# A nanobody against an archaeal DUF4258 protein

The site on this archaeal DUF4258 domain-containing protein posed a mixed chemical problem. An exposed strand edge offered backbone hydrogen bonds, while the helical surface beside it presented hydrophobic side chains among acidic and basic ones. A binder had to cover the nonpolar patch without leaving the nearby polar groups short of partners.

Target sequence: MEYILTRHAQERLDKCGLTIDQVILTIKKGAKIKQTDGFIAVHTYIRVAYVIREERCIIKTVMIQD

Starting nanobody: QVQLQESGGGLVQPGGSLRLSCAASGDIRSILVSGWYRQSPGKQRELVATINREGDLIHVYSVKGRFTISRENAKNAWYLQMNSLKPEDTGVYYCHARLSPNLESWGQGTQVTVSS

Structure prediction before any mutation:
């Protein structure tokens, strides 16, 4: 799978102290919540907002759940 | 322990291409994620691209369609093919390996300069 990391998501990932592996794992294994445009994947304490476009996964943002 | 060595940097005109190579040695079977970062003048080091064991690719949006990460397992190496280079791509490029959530290794960096 090819993933595209937006500038916003990159900044959020760094600020939250998350690794790329944790983000990809969340998308692959997490529960999916459908949004108007894309999905939120939830796995453990991590949430990832993403959308599929042209067979690419665009990572819109990352969040820590609390 | 993993040691990383970059090569392939240099001076190139806008629109040109370069191919960066990263050679890994040591405990290479422990590498979970292979990648490239860059540091432009006056900016923090930023991610460019990664490839994991499953072959999943991440590229940052600013290099989408221009840069491609690839891996050659037989040579314990990964590459960054950089096409359609822009002055904004100027910086020091570092290869990077993640072995665990708290353990990573960096190369020493190779300079890429895109200028007339």

Residues are numbered sequentially along each chain, with no antibody numbering scheme. All structures and effects described here came from computation, and none was measured in an experiment.

In the starting model, binder residues 57, 59 and 61 paired backbone to backbone with the target's Met1, Tyr3 and Leu5. Binder Ile58 lay against target Tyr3, Ile20 and Ile24, and binder Asp56 formed a salt bridge with target Lys28. Each step was made on the baseline, the best design up to that point, and compared with it.

## The strand edge and the CDR3 rim

The first step put glycine in place of the binder's Leu57, in CDR2, and predicted affinity fell sharply. Leucine had rested against target Glu2 while its backbone hydrogen-bonded to Met1 and Tyr3. Glycine kept only the bond to Tyr3. With no side chain and much more backbone freedom, it probably held this end of the strand pairing less firmly.

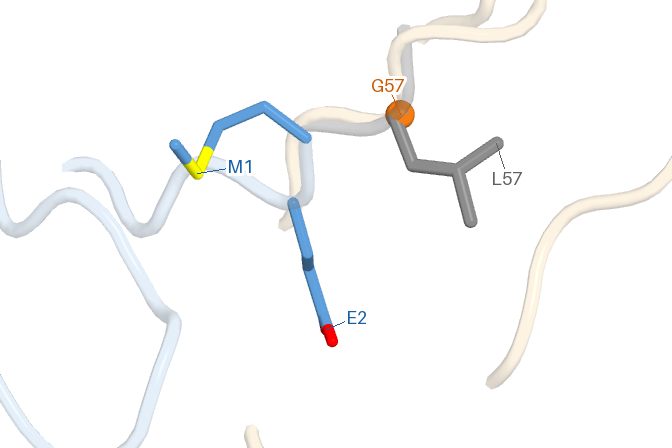
Glycine in place of binder Leu57 beside target Met1 and Glu2, with the old side chain in gray, the new residue in orange and the target's residues in blue. Each close-up shows one of several predicted models, with close polar atoms joined by dashes; only those that persist from model to model count as bonds in the text.

Glycine in place of Pro101, in the binder's CDR3, left predicted binding essentially unchanged. The proline had only grazed target Thr19, and the glycine made no lasting contact. Neither the ring nor its rigidity seemed to matter much at this rim, and the baseline kept proline.

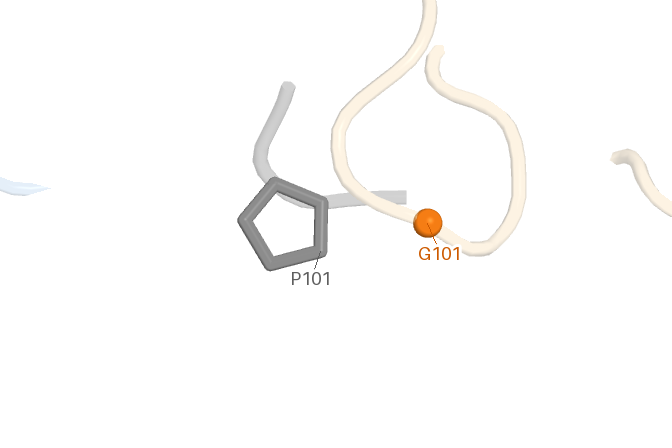
Glycine in place of binder Pro101, with the old binder laid onto the new pose and no target residue near enough to draw.

## Around the target's Asp21

With threonine in place of Val33, in CDR1 of the binder, the modelled interaction got stronger. Valine had merely brushed the target's helical Asp21, whereas threonine hydrogen-bonded to it. The two side chains have nearly the same shape, so the likely benefit was a hydroxyl facing the carboxylate where a methyl had been. A hydrogen bond from binder His59 to target Glu2 disappeared, but the design gained overall and became the baseline.

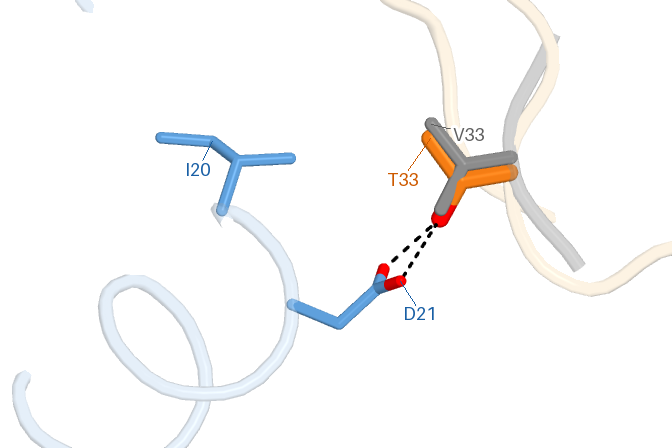
Threonine in place of binder Val33, with target Ile20 and Asp21.

Glutamate in place of the binder's Asn52, in CDR2, was predicted to impair binding severely. Asparagine had sat in light contact with target Asp21 and Ile24. The glutamate design had no reliable pose, so its contacts could not be read, although an acid would be a poor neighbour for both a carboxylate and a hydrophobic side chain.

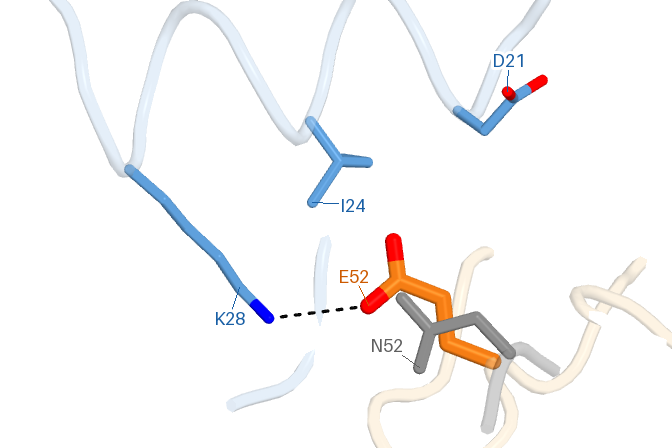
Glutamate in place of binder Asn52, with target Asp21, Ile24 and Lys28.

Aspartate in place of the same Asn52 was also far inferior by the score. It gave up the light contacts with target Asp21 and Ile24 and only skimmed Lys28, without forming a salt bridge. Binder His59 regained its bond to target Glu2, which did not make up the difference. Because aspartate is about the size of asparagine, charge was a likelier cause than bulk.

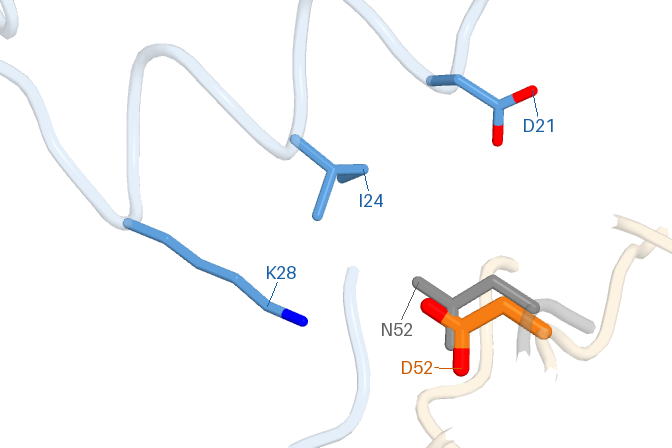
Aspartate in place of binder Asn52, with target Asp21, Ile24 and Lys28.

## CDR2 between strand and helix

Isoleucine in place of binder Leu57 made no appreciable difference to predicted affinity. The backbone bonds to target Met1 and Tyr3 were the same with either residue. One aliphatic side chain apparently supported the pairing as well as the other, and leucine stayed.

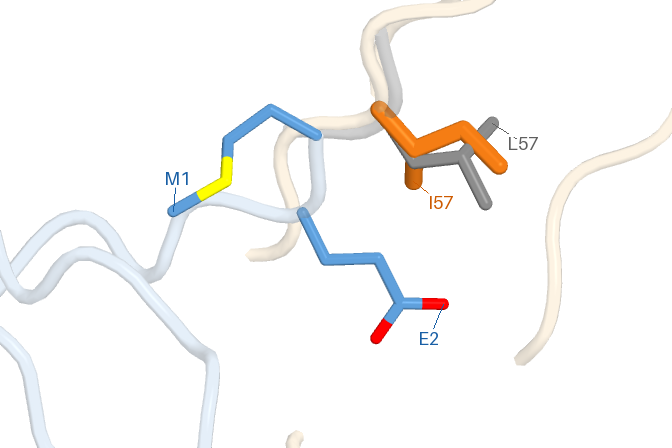
Isoleucine in place of binder Leu57, with target Met1 and Glu2.

The design with lysine in place of binder Asn52 was predicted to bind much worse. Lysine did form a salt bridge with target Asp21 and lay against Ile24. However, binder Thr33 lost its hydrogen bond to Asp21, and binder Ile58 lost its contact with Ile24, so the lysine seemed to take over partners that were already engaged. Together with the two acids, this suggested that position 52 tolerated neither sign of charge. Asparagine remained.

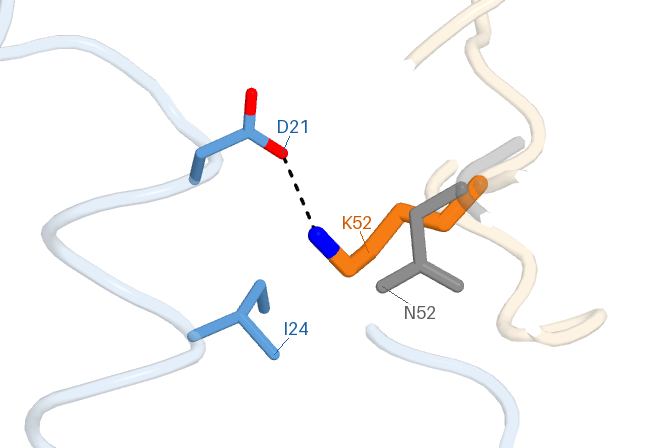
Lysine in place of binder Asn52, with target Asp21 and Ile24.

Predicted affinity rose with arginine in place of binder Leu57. Arginine preserved the backbone bonds to target Met1 and Tyr3 and lay along Glu2, a contact that leucine no longer made in the baseline. A long, positively charged side chain plausibly suited this acidic neighbour, though no salt bridge was seen in this model. The change was carried forward.

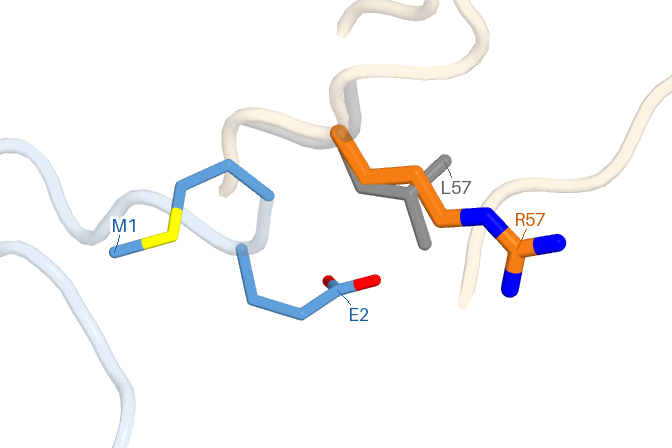
Arginine in place of binder Leu57, with target Met1 and Glu2.

The next step combined lysine in place of Gly55 with arginine in place of Asp56, both in the binder's CDR2. The modelled interaction became far weaker. Gly55 had scarcely reached target Met1, but Asp56 had hydrogen-bonded to the Met1 backbone, leaned on Tyr3 and paired with Lys28. No trustworthy pose emerged for the variant. Reversing the charge opposite Lys28 could explain the loss, as could taking a flexible glycine out of the loop, and the step could not separate the two. Both changes were dropped.

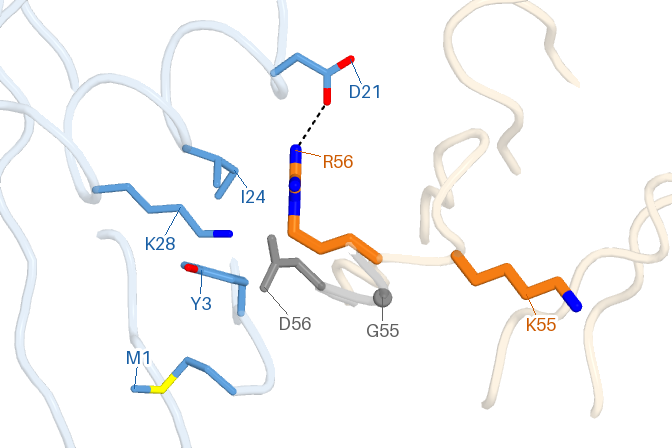
Lysine in place of binder Gly55 and arginine in place of Asp56, with target Met1, Tyr3, Asp21, Ile24 and Lys28.

## The hydrophobic patch

Isoleucine in place of Leu32 in CDR1, together with valine in place of Ile58 in CDR2, was predicted to improve binding. Binder Ile32 lightly touched target Asp21, where leucine had made no consistent contact. Binder Val58 covered Tyr3, Ile20 and Ile24, as isoleucine had. These small differences did not explain the gain, and neither change could be credited alone. Both entered the baseline.

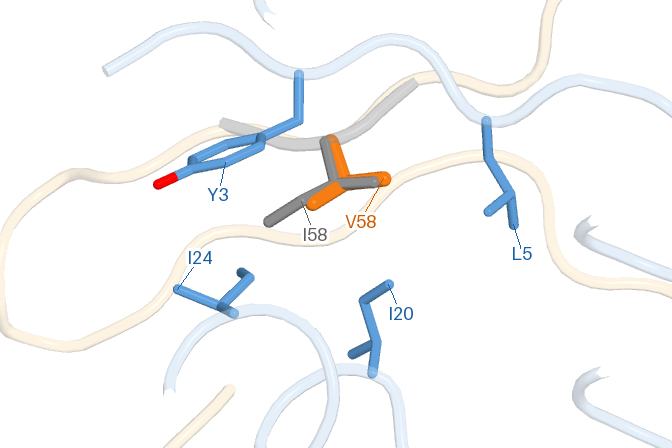
Valine in place of binder Ile58, with target Tyr3, Leu5, Ile20 and Ile24.

Leucine in place of binder Val58 came out about level by the score. It kept target Tyr3 and Ile20 but exchanged Ile24 for Leu5. Elsewhere, binder Leu47 came against target Ile20 as binder Thr50 left it, and binder Arg98 lost contact with target Thr19. The patch appeared to accommodate different aliphatic shapes by redistributing its contacts. Valine was retained.

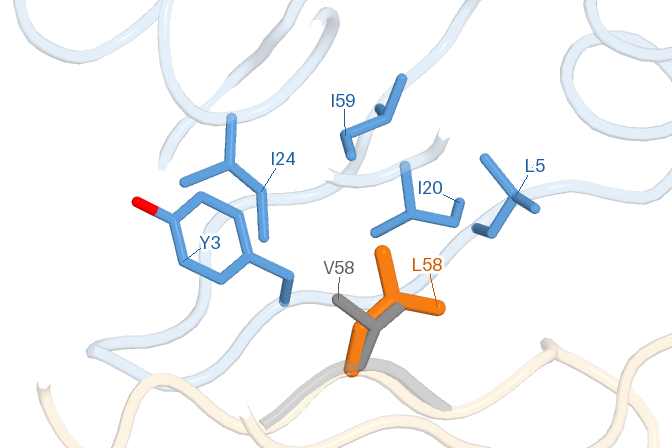
Leucine in place of binder Val58, with target Tyr3, Leu5, Ile20, Ile24 and Ile59.

## The charges at the target's N-terminal end

Tyrosine in place of binder Asp56 made predicted affinity fall steeply. The ring lay against target Tyr3 and Lys28, and the residue hydrogen-bonded to Lys28, but the salt bridge and the bond to the Met1 backbone were gone. Next door, binder Arg57 lost its backbone bond to Met1, its packing against Glu2 and a salt bridge that it made with Glu2 in the current baseline. Binder His59 bonded to Glu2 instead. The small acid probably anchored the end of the strand pairing in a way that a bulky ring could not, so aspartate stayed.

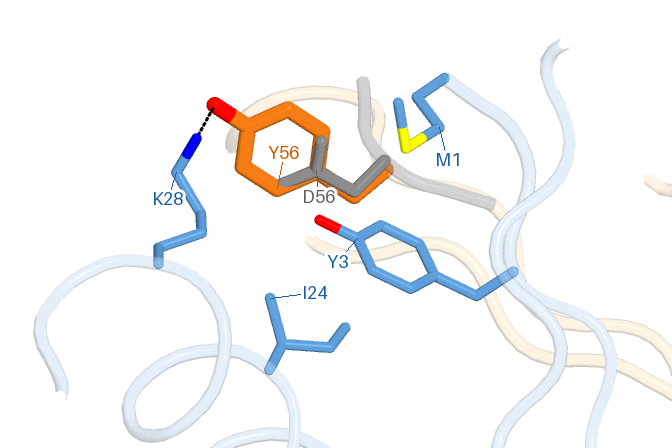
Tyrosine in place of binder Asp56, with target Met1, Tyr3, Ile24 and Lys28.

With tyrosine in place of binder Arg57, the design was predicted to bind worse. The backbone bonds to target Met1 and Tyr3 survived, the ring rested on Met1 and Glu2, and binder His59 again bonded to Glu2. What went missing was the salt bridge to Glu2, which suggested that complementary charge was worth more here than added aromatic surface. The baseline kept arginine.

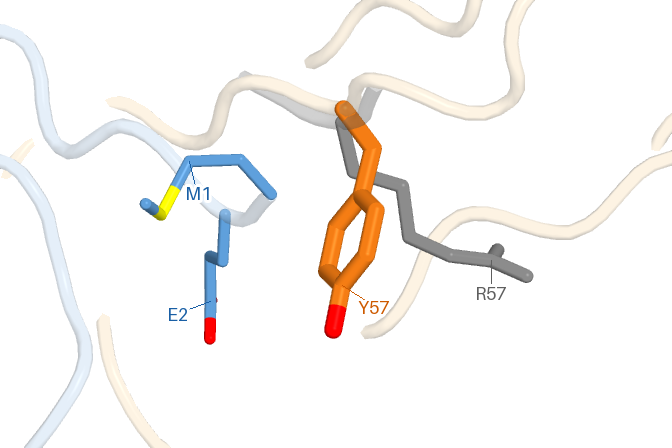
Tyrosine in place of binder Arg57, with target Met1 and Glu2.

## CDR1, CDR3 and the strand edge

Arginine in place of the binder's Ser100, in CDR3, had no clear effect on the modelled interaction. Neither side chain stayed in contact with the target, so the new charge had no partner there. The change was not adopted.

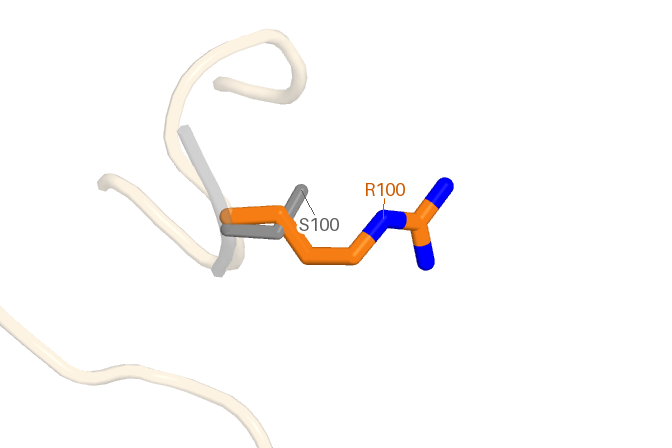
Arginine in place of binder Ser100, with no target residue near enough to draw.

Predicted affinity also held steady with tryptophan in place of binder Ile32. Despite its size, tryptophan only brushed target Asp21, as isoleucine had. Most of the ring presumably lay outside the interface, and isoleucine was kept.

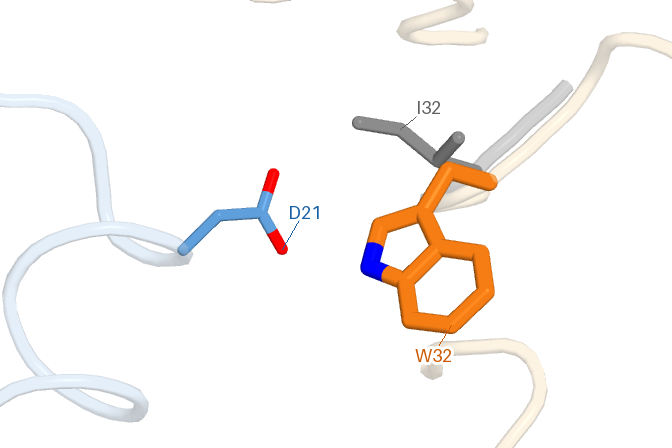
Tryptophan in place of binder Ile32, with target Asp21.

Tyrosine in place of binder Arg57, now paired with asparagine in place of Arg98 in CDR3, was inferior to the baseline by the score. Tyr57 again kept the backbone pairing and lay on target Met1 and Glu2 without the salt bridge, while binder His59 bonded to Glu2. Asn98 traded arginine's contact with target Thr19 for a hydrogen bond to Asp21, and binder Val58 lost touch with target Ile24. Since Tyr57 alone had already lowered predicted affinity, the result showed only that Asn98 did not rescue it. Neither change was kept.

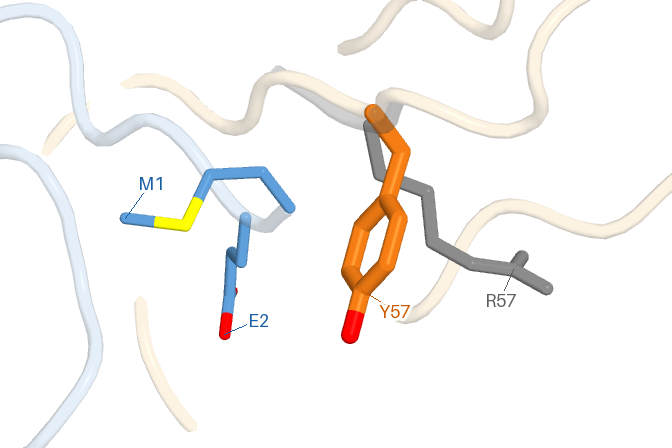
Tyrosine in place of binder Arg57, with target Met1 and Glu2.

## The whole interface

The best design carried isoleucine in place of Leu32, threonine in place of Val33, arginine in place of Leu57 and valine in place of Ile58. It was predicted to bind far better than the starting nanobody, and its interface was modelled with confidence.

Final nanobody: QVQLQESGGGLVQPGGSLRLSCAASGDIRSIITSGWYRQSPGKQRELVATINREGDRVHVYSVKGRFTISRENAKNAWYLQMNSLKPEDTGVYYCHARLSPNLESWGQGTQVTVSS

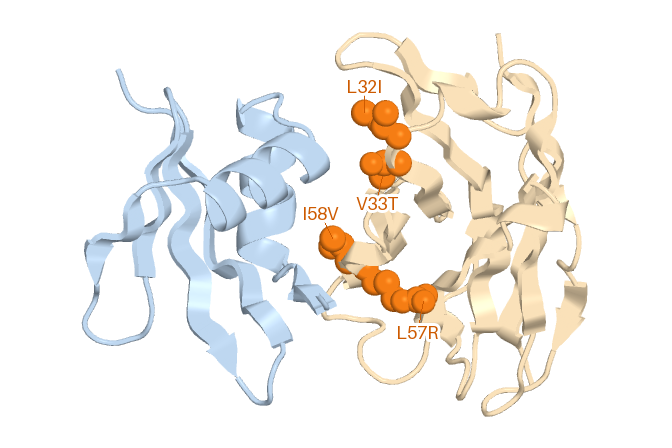
The whole final complex, with the target in pale blue, the binder in pale orange and the side chains that differ from the start as orange spheres.

## What this target wants from a binder

The predictions favored a binder built around the strand edge, with the backbone of residues 57, 59 and 61 paired to target Met1, Tyr3 and Leu5. At the end of that pairing, they favored aspartate at binder position 56, facing target Lys28 and the Met1 backbone, and arginine at 57, facing Glu2. Position 58 suited an aliphatic side chain over target Tyr3 and Ile20, with valine also reaching Ile24. Position 33 suited a small hydrogen-bond donor, threonine, for target Asp21. Further contacts came from residues that were never varied, including binder Leu47 with target Gln10, Thr50 with Ile20, Val60 with Leu5, and Tyr61 and Lys64 with Ile4.

The predictions disfavored a charged residue in place of the neutral Asn52, glycine or tyrosine at 57, tyrosine at 56, and the basic pair at 55 and 56. The single changes at peripheral positions 32, 100 and 101 made little difference. New contacts alone were a poor guide, since Lys52 and Tyr56 each made some while displacing those of other binder residues. The models favored additions that left the strand pairing and the existing polar partnerships of Asp56 and Thr33 intact.